# Side-chain substitutions in a minibinder against a PAS domain S-box protein

The target is a PAS domain S-box protein from Enterobacteriaceae, possibly a single domain of the full protein.

Target sequence: MLDEMILLQLPDVLIVTDIQGKIIRWNEAATAFLGYSECDAKGHDLNLIIPPNLREAHWRGFHMAVTSGAMSHERAPVLTGMLHQEGQRVFAHLSFGLIKDKHDVVCAVVAVARPEQPRLT

Starting binder sequence: NEEREILADLMYLLRNGVPLSEEEMEEMREIVRDLEENDSKYAFLDGEEREIYLKMLKKYIEEYEQ

This is the structural model for those sequences.
């Protein structure tokens, strides 16, 4: 189906979780940026790619957003460091979004990231 | 690169609504001063990006100190 190929082949990183924070979509750009294959990433929570010192903050914000139905800051991308499968920090401009069903209830969380290109000089 | 990691981590705490420690607040104030002075260690930010982050950090500090 073309829809699945679009999601897999988007040029930006696309990661989708359920409302518990378990990964349910992981595209090709996510693999290129973070190393994990789709098979290895699906079913894990986002701790897979969040530095240990940031995990408590992440889950506090995640659960607040899911419960309230609103993000504390909008969809603006912000410089964010993540953990590559090989252990190094990799940086991208990351935004979050909430996916709501027909009843306006949060049913998934989407993360979109554009890997940062190093500036010369 | 250490500065990139420090800035990114602080921004992550802010976007998730986590209260910062005294140490983290002091670090944030130092970053604001360095950004205002256009310190070369933040050269990885272009001018537009620097202004955006400076505005965000200053707003947080003002709200915290009230």
């Amino acid at each position: 189906m073309l829809d699945e190929m679009i999601l897999l082949q988007l040029p930006d990183v696309l990661i989708v979780t359920d409302i518990q924070g378990k990964i349910i979509r992981w595209n090709e750009a996510a693999t290129a940026f973070l190393g994990y294959s789709e098979c290895d990433a699906k079913g894990h929570d986002l701790n897979l790619i969040i530095p240990p010192n940031l995990r408590e903050a992440h889950w506090r914000g995640f659960h607040m957003a899911v419960t309230s139905g609103a993000m504390s800051h909008e969809r603006a991308p912000v410089l964010t460091g993540m953990l590559h499968q090989e252990g190094q920090r990799v940086f991208a401009h990351l935004s979050f979004g909430l996916i709501k069903d027909k009843h306006d209830v949060v049913c998934a969380v989407v993360a979109v990231a554009r890997p940062e290109q190093p500036r010369l000089t | 690169n250490e500065e990139r990691e420090i800035l990114a981590d602080l921004m992550y705490l802010l976007r998730n609504g986590v209260p910062l420690s005294e140490e983290e607040m002091e670090e944030m104030r130092e970053i604001v001063r360095d950004l205002e002075e256009n310190d070369s260690k933040y050269a990885f930010l272009d001018g537009e990006e620097r202004e955006i982050y400076l505005k965000m950090l200053k707003k947080y500090i003002e709200e915290y100190e009230q």

All structures and binding effects described here come from computational prediction, not from measurement.

## E5D + V18I

In the starting design, which is the first baseline, binder Glu5 on helix 1 lies against target Arg89 and Phe91 and forms a salt bridge with the arginine. Binder Val18, in the following loop, touches target Ala57. The sequence containing E5D + V18I is predicted to bind more loosely. Asp5 hardly reaches either partner, Ile18 extends to target Arg60, and binder Ala8 loses target Leu79. Shorter reach at position 5 or extra bulk at 18 could be responsible.

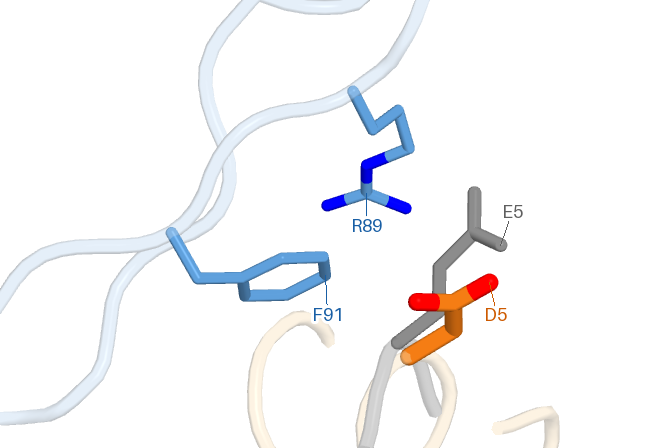
E5D beside target Arg89 and Phe91, with the old side chain gray, the new one orange and target residues blue. Here and below, any dashes link polar atoms that lie close in one sampled model; the discussion ignores those that don't recur across predictions.

## Y12A + N16G

On helix 1, binder Tyr12 contacts target Leu54, His58 and Thr80 and hydrogen-bonds to the histidine, while binder Asn16 rests against target Ala57 and Gly61. With Y12A + N16G, predicted binding worsens. Ala12 keeps only Leu54, Gly16 merely grazes the surface, and binder Asp9 and Arg15 each lose a hydrogen bond. Removing the ring probably leaves a gap, and glycine may also loosen the helix.

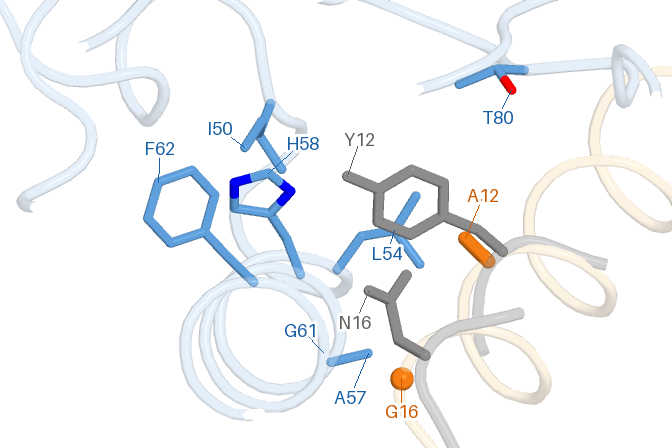
Y12A + N16G, with target residues including Leu54, Ala57, His58, Gly61 and Thr80.

## L45Q

Binder Leu45 sits in a loop and has no lasting contact with the target. After L45Q, the modelled interface is plausibly less stable. Gln45 hydrogen-bonds to the backbone of target Gln117 and touches Arg119, but binder Arg4 loses target Phe91 and binder Glu5 loses its salt bridge. The new contacts may come at the price of a less favorable seating of helix 1.

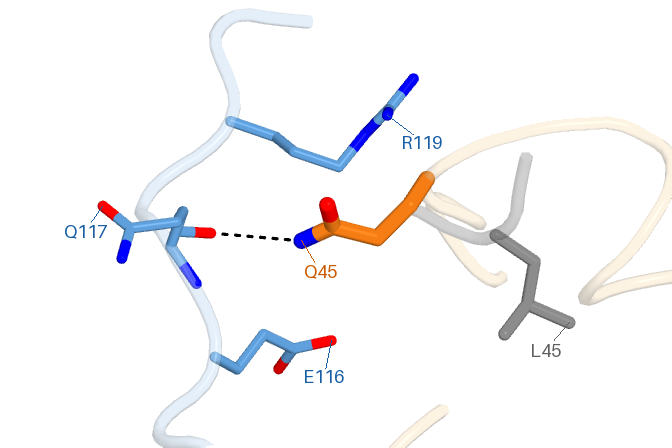
L45Q near target Glu116, Gln117 and Arg119, with the old binder laid onto the new pose.

## N16R + Y53E

Binder Asn16 faces target Ala57 and Gly61. On helix 3, binder Tyr53 lies against target Val78 and Leu79 and hydrogen-bonds to the Leu79 backbone. The mutant carrying N16R + Y53E is predicted to bind far more loosely. It yields no reliable bound arrangement, so its contacts cannot be read. Arginine might crowd the helical surface, and glutamate is a poor chemical match for valine and leucine, but neither effect is isolated.

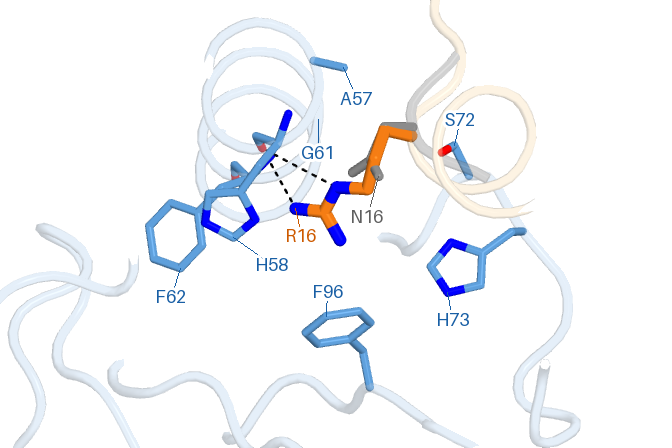
N16R, with target residues including Ala57, His58, Gly61 and Phe62.

## R4Q + E49K

Binder Arg4, on helix 1, touches target Phe91 and forms a salt bridge with Glu116. Binder Glu49, on helix 3, hydrogen-bonds to target His93. With R4Q + E49K, computed binding holds about level, and the baseline stays. Gln4 and Lys49 still touch Phe91 and His93 respectively, without the former polar links. Those links may be dispensable, or offset by gains elsewhere, including a hydrogen bond from binder Tyr53 to His93.

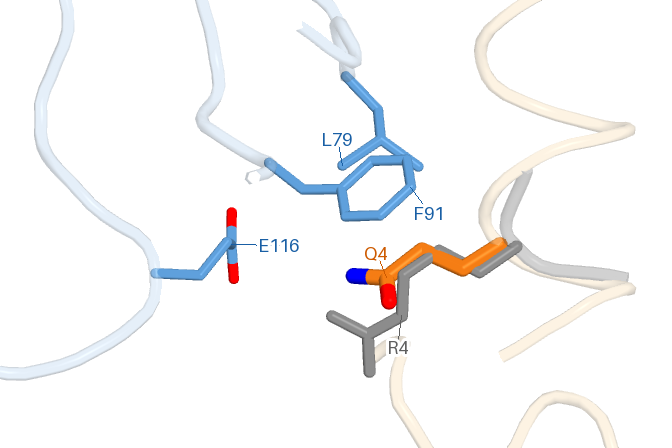
R4Q beside target Leu79, Phe91 and Glu116.

## R15Q + F44H

Binder Arg15, on helix 1, lies against target Val78 and makes hydrogen bonds involving backbone atoms with Ser72 and Leu94. Binder Phe44, in a loop, only brushes target Leu79, Glu116 and Arg119. The predicted interface after R15Q + F44H is plausibly less stable. Gln15 retains only Val78, His44 makes no sustained contact, and binder Glu49 and Tyr53 lose their hydrogen bonds. Glutamine probably lacks the reach of arginine, although the loop substitution may contribute.

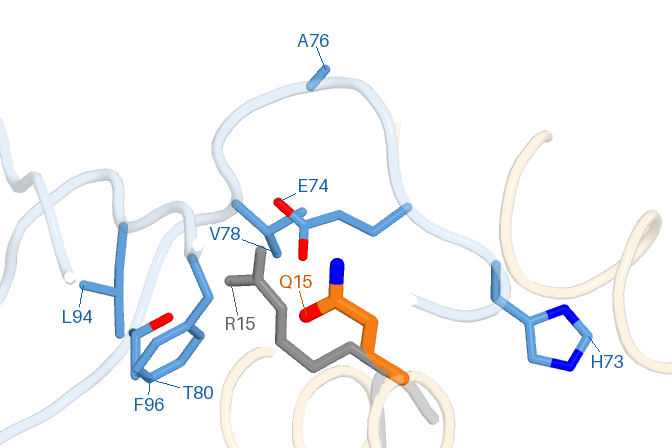
R15Q, with target residues including His73, Val78, Thr80 and Leu94.

## D9E + R15K

Binder Asp9, on helix 1, hydrogen-bonds to target Asn53, touches Leu54 and forms a salt bridge with Arg89. Binder Arg15 links to target Ser72, Val78 and Leu94. The sequence containing D9E + R15K is expected to bind more loosely. Glu9 keeps the salt bridge but loses Asn53, and Lys15 makes only glancing contacts. Both charges are conserved, which suggests that length and hydrogen-bond geometry matter at one or both positions.

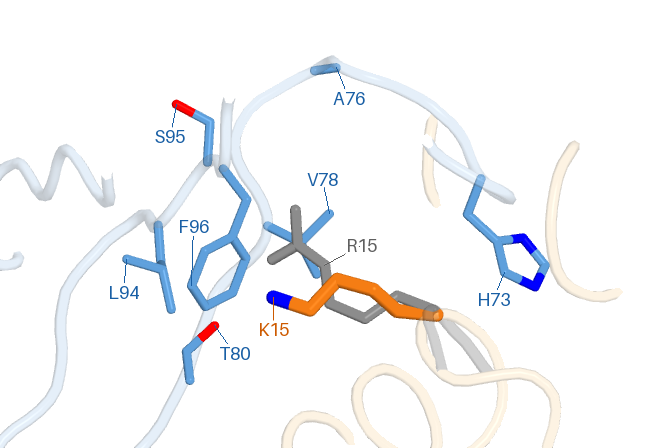
R15K, with target residues including His73, Val78, Thr80, Leu94 and Phe96.

## V18A + E26A

Binder Val18 touches target Ala57, whereas binder Glu26, on helix 2, has no regular partner on the target. With V18A + E26A, predicted binding improves, and this mutant becomes the baseline. Ala18 still touches Ala57, and Ala26 remains off the interface, so the contacts do not explain the gain. A smaller loop residue or alanine's preference for helices could help.

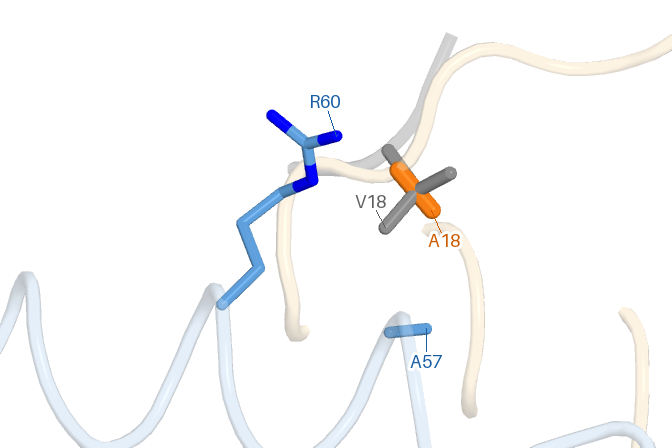
V18A beside target Ala57 and Arg60.

## Y53F

Binder Tyr53 covers target Val78 and Leu79 and hydrogen-bonds to the Leu79 backbone. After Y53F, the modelled interface is plausibly less stable. Phe53 preserves the nonpolar contacts but cannot form the hydrogen bond, and binder Ala18 loses target Ala57. Because only a hydroxyl is removed, this mutant points to the value of a polar partner for the backbone of the target strand.

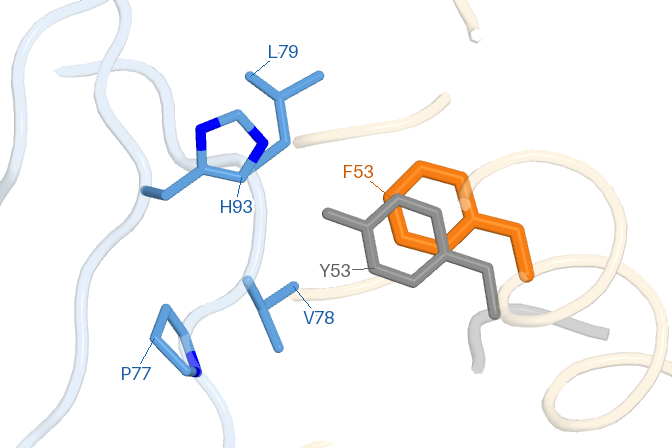
Y53F beside target Pro77, Val78, Leu79 and His93.

## R15Q + E49Y

In this baseline, binder Arg15 engages target His73 as well as Ser72, Val78 and Leu94, and binder Glu49 both touches and hydrogen-bonds to target His93. The sequence containing R15Q + E49Y is predicted to bind more loosely. Gln15 keeps Ser72 and Val78 but loses His73 and Leu94, while Tyr49 meets His93 without a hydrogen bond. The result again suggests a preference for arginine at 15, though again with a second substitution present.

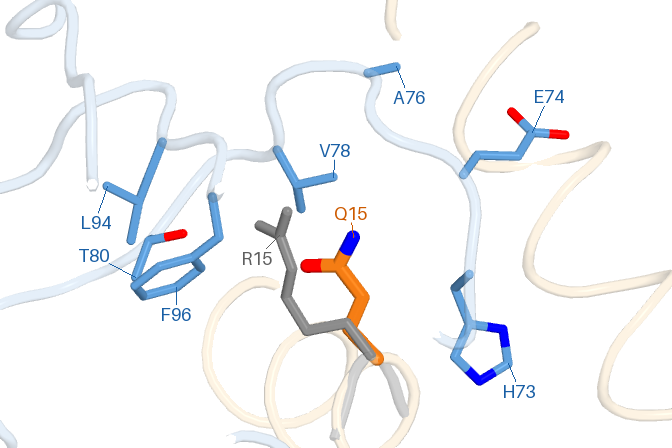
R15Q, with target residues including His73, Ala76, Val78 and Leu94.

## D9Y + E49N

Binder Asp9 links target Asn53 and Arg89 while touching Leu54, and binder Glu49 engages target His93. With D9Y + E49N, computed binding worsens. Tyr9 lies against Asn53 and Leu54 with neither hydrogen bond nor salt bridge, and Asn49 scarcely reaches His93. Binder Leu13 also loses target Leu54. A bulky, neutral ring probably fits poorly between the polar partners of position 9, although position 49 may share the cost.

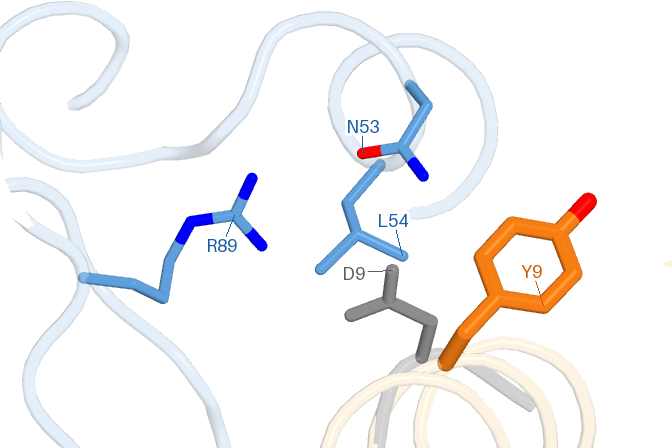
D9Y beside target Asn53, Leu54 and Arg89.

## R4K + E49D

Binder Arg4 contacts target Phe91 and pairs with Glu116, while binder Glu49 hydrogen-bonds to target His93. The predicted interface after R4K + E49D is plausibly as stable as before, and the baseline is unchanged. Lys4 keeps the salt bridge and touches target Leu79 and Phe91, and Asp49 keeps the hydrogen bond. These sites seem to accept other side chains of the same charge.

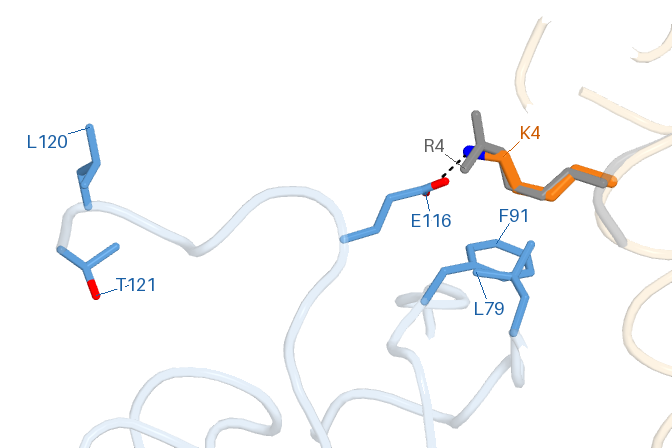
R4K, with target residues including Leu79, Phe91 and Glu116.

## E5R

Binder Glu5 lies against target Phe91 and forms a salt bridge with Arg89. The sequence containing E5R is predicted to bind about as tightly as the baseline, which is retained. Arg5 still touches Arg89, now placing like charges close together. Tolerance of this reversal suggests that the original salt bridge contributes little, perhaps because water screens the charges.

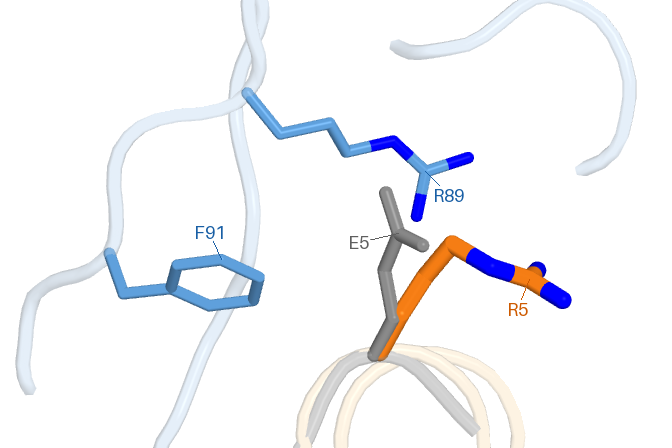
E5R beside target Arg89 and Phe91.

## D9T

Binder Asp9 also pairs with target Arg89, alongside its contacts with Asn53 and Leu54. With D9T alone, predicted binding worsens. Thr9 loses the salt bridge and hydrogen bond and only skims Asn53 and Leu54. This isolates a preference for aspartate over threonine. Together with the glutamate and tyrosine mutants, it suggests that a short carboxylate is best placed to serve both Asn53 and Arg89.

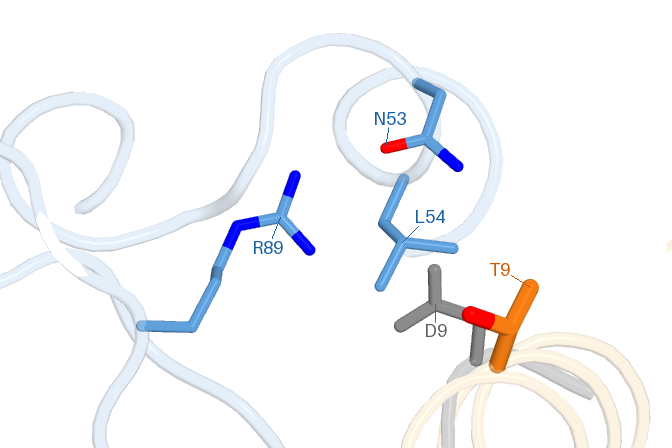
D9T beside target Asn53, Leu54 and Arg89.

## E5M

Binder Glu5 offers both a charge to target Arg89 and a contact surface to Arg89 and Phe91. After E5M, the modelled interface is plausibly as stable as before, so the baseline stands. Met5 touches both residues without a salt bridge. Its flexible, nonpolar chain apparently makes an adequate replacement.

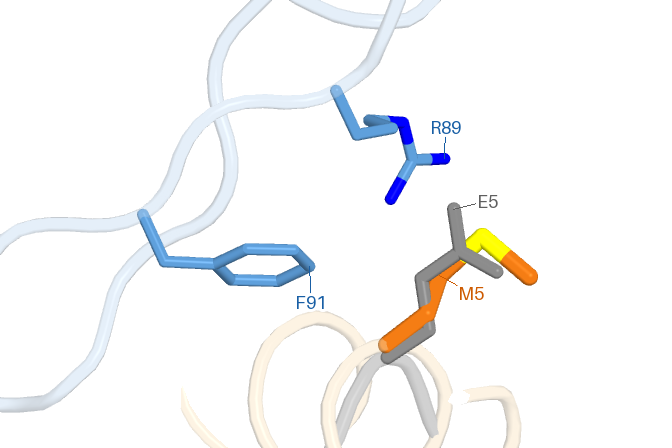
E5M beside target Arg89 and Phe91.

## E5L

The substitution again falls on binder Glu5, the neighbor of target Arg89 and Phe91. The sequence containing E5L is expected to bind with roughly unchanged tightness and is not carried forward. Leu5 also touches both residues. Glutamate, arginine, methionine and leucine thus perform alike, suggesting that reaching this surface matters more than charge. Aspartate, which falls short, appears only in a double mutant.

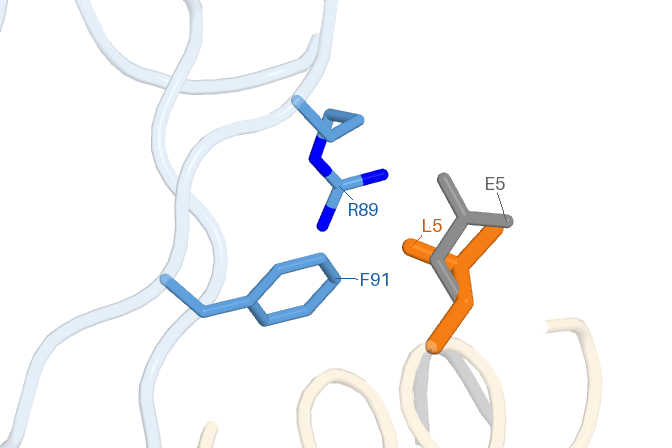
E5L beside target Arg89 and Phe91.

## I52R

Binder Ile52, on helix 3, makes no persistent contact with the target. With I52R, predicted binding improves, and the mutant becomes the baseline. Arg52 reaches a target loop, touching Glu74 and Ala76 and hydrogen-bonding to the backbone of Pro77. Proline has no backbone NH, so the partner is its carbonyl oxygen. A long hydrogen-bond donor likely helps by adding an attachment that isoleucine cannot make.

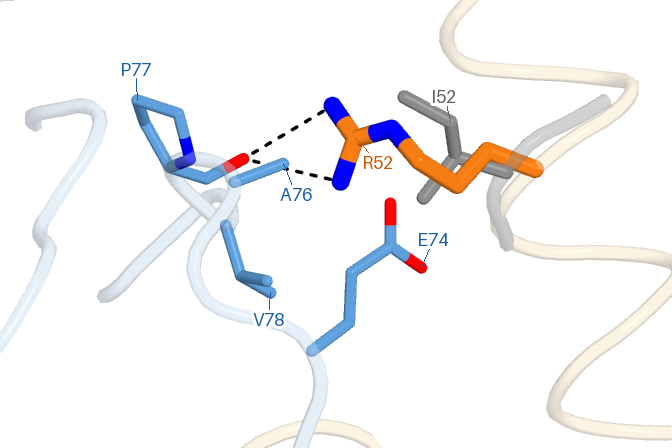
I52R beside target Glu74, Ala76, Pro77 and Val78.

## M11L + L14I

On helix 1, binder Met11 touches target Val78, while binder Leu14 has no consistent target contact. The computed interface after M11L + L14I is plausibly more stable, and this mutant becomes the baseline. Leu11 still touches Val78, Ile14 stays off the target, and binder Phe44 loses target Leu79. These contacts do not account for the gain. A less flexible side chain at 11 or altered packing within the binder might.

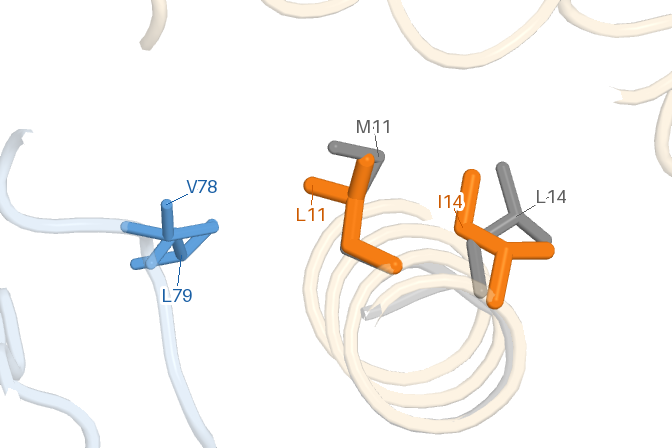
M11L + L14I, with target Val78 and Leu79.

## R52K + Y53F

Binder Arg52 touches target Ala76 and hydrogen-bonds to the Pro77 backbone. Binder Tyr53 covers target Val78 and Leu79 and bonds to the Leu79 backbone. The sequence containing R52K + Y53F is predicted to bind far more loosely. Lys52 keeps its hydrogen bond but loses Ala76, and Phe53 keeps only the nonpolar contacts. The missing hydroxyl probably contributes, as in Y53F alone, and lysine may add to the loss.

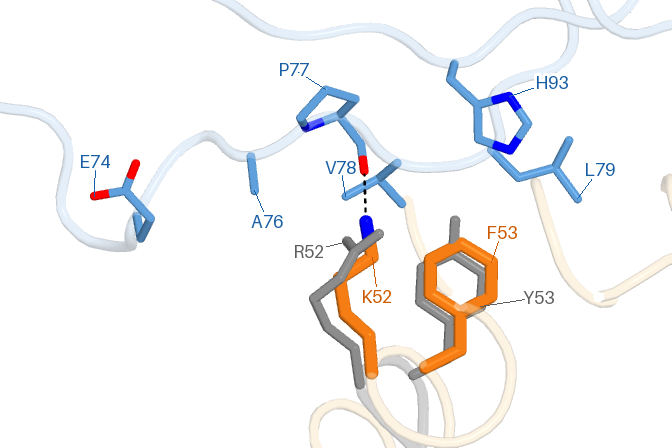
R52K + Y53F, with target residues including Ala76, Pro77, Val78 and Leu79.

## The final design and what the target favors

The best design carries M11L + L14I + V18A + E26A + I52R. It is predicted to bind far better than the starting design, with a confidently modelled interface.

Final binder sequence: NEEREILADLLYLIRNGAPLSEEEMAEMREIVRDLEENDSKYAFLDGEERERYLKMLKKYIEEYEQ

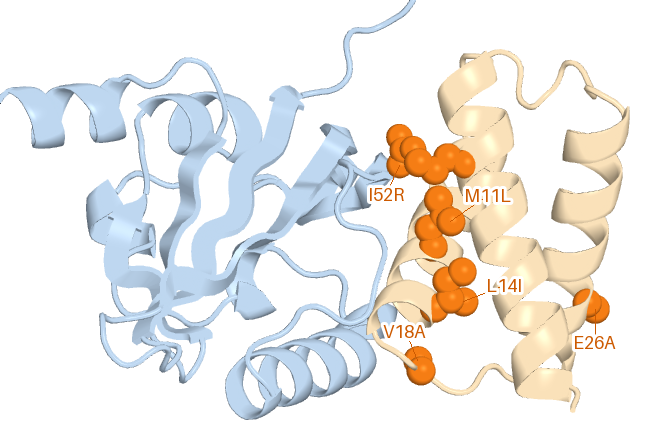
The whole final complex, with the target pale blue, the binder pale orange and side chains that differ from the start as orange spheres.

The predictions favor a binder that holds the target strand around Val78 and Leu79, and the loop before it, with both packing and hydrogen bonds. On binder helix 3, this means tyrosine at 53, whose hydroxyl meets the target's Leu79 backbone, and arginine at 52 to reach the Pro77 carbonyl. On helix 1, it means aspartate at 9, between target Asn53 and Arg89. Each of these choices is supported by a single substitution.

Double mutants give less direct support to the rest of helix 1. They favor tyrosine at 12, against target Leu54, His58 and Thr80, and asparagine at 16, against Ala57 and Gly61. They also favor arginine at 15, which in the final model touches target Val78 and hydrogen-bonds to His73 and Thr80. Binder Leu11 with Ile14, and Ala18 with Ala26, are favored as pairs. Binder Ala8, never varied, sits against target Leu79, Thr80 and Phe91.

Binder positions 4, 5 and 49 appear more permissive, accepting changes of charge while contact with the target persists. The predictions argue against removing the Tyr53 hydroxyl, replacing Asp9, shortening Arg15, truncating Tyr12 and Asn16 together, or placing glutamine at 45, where new loop contacts come with losses along helix 1.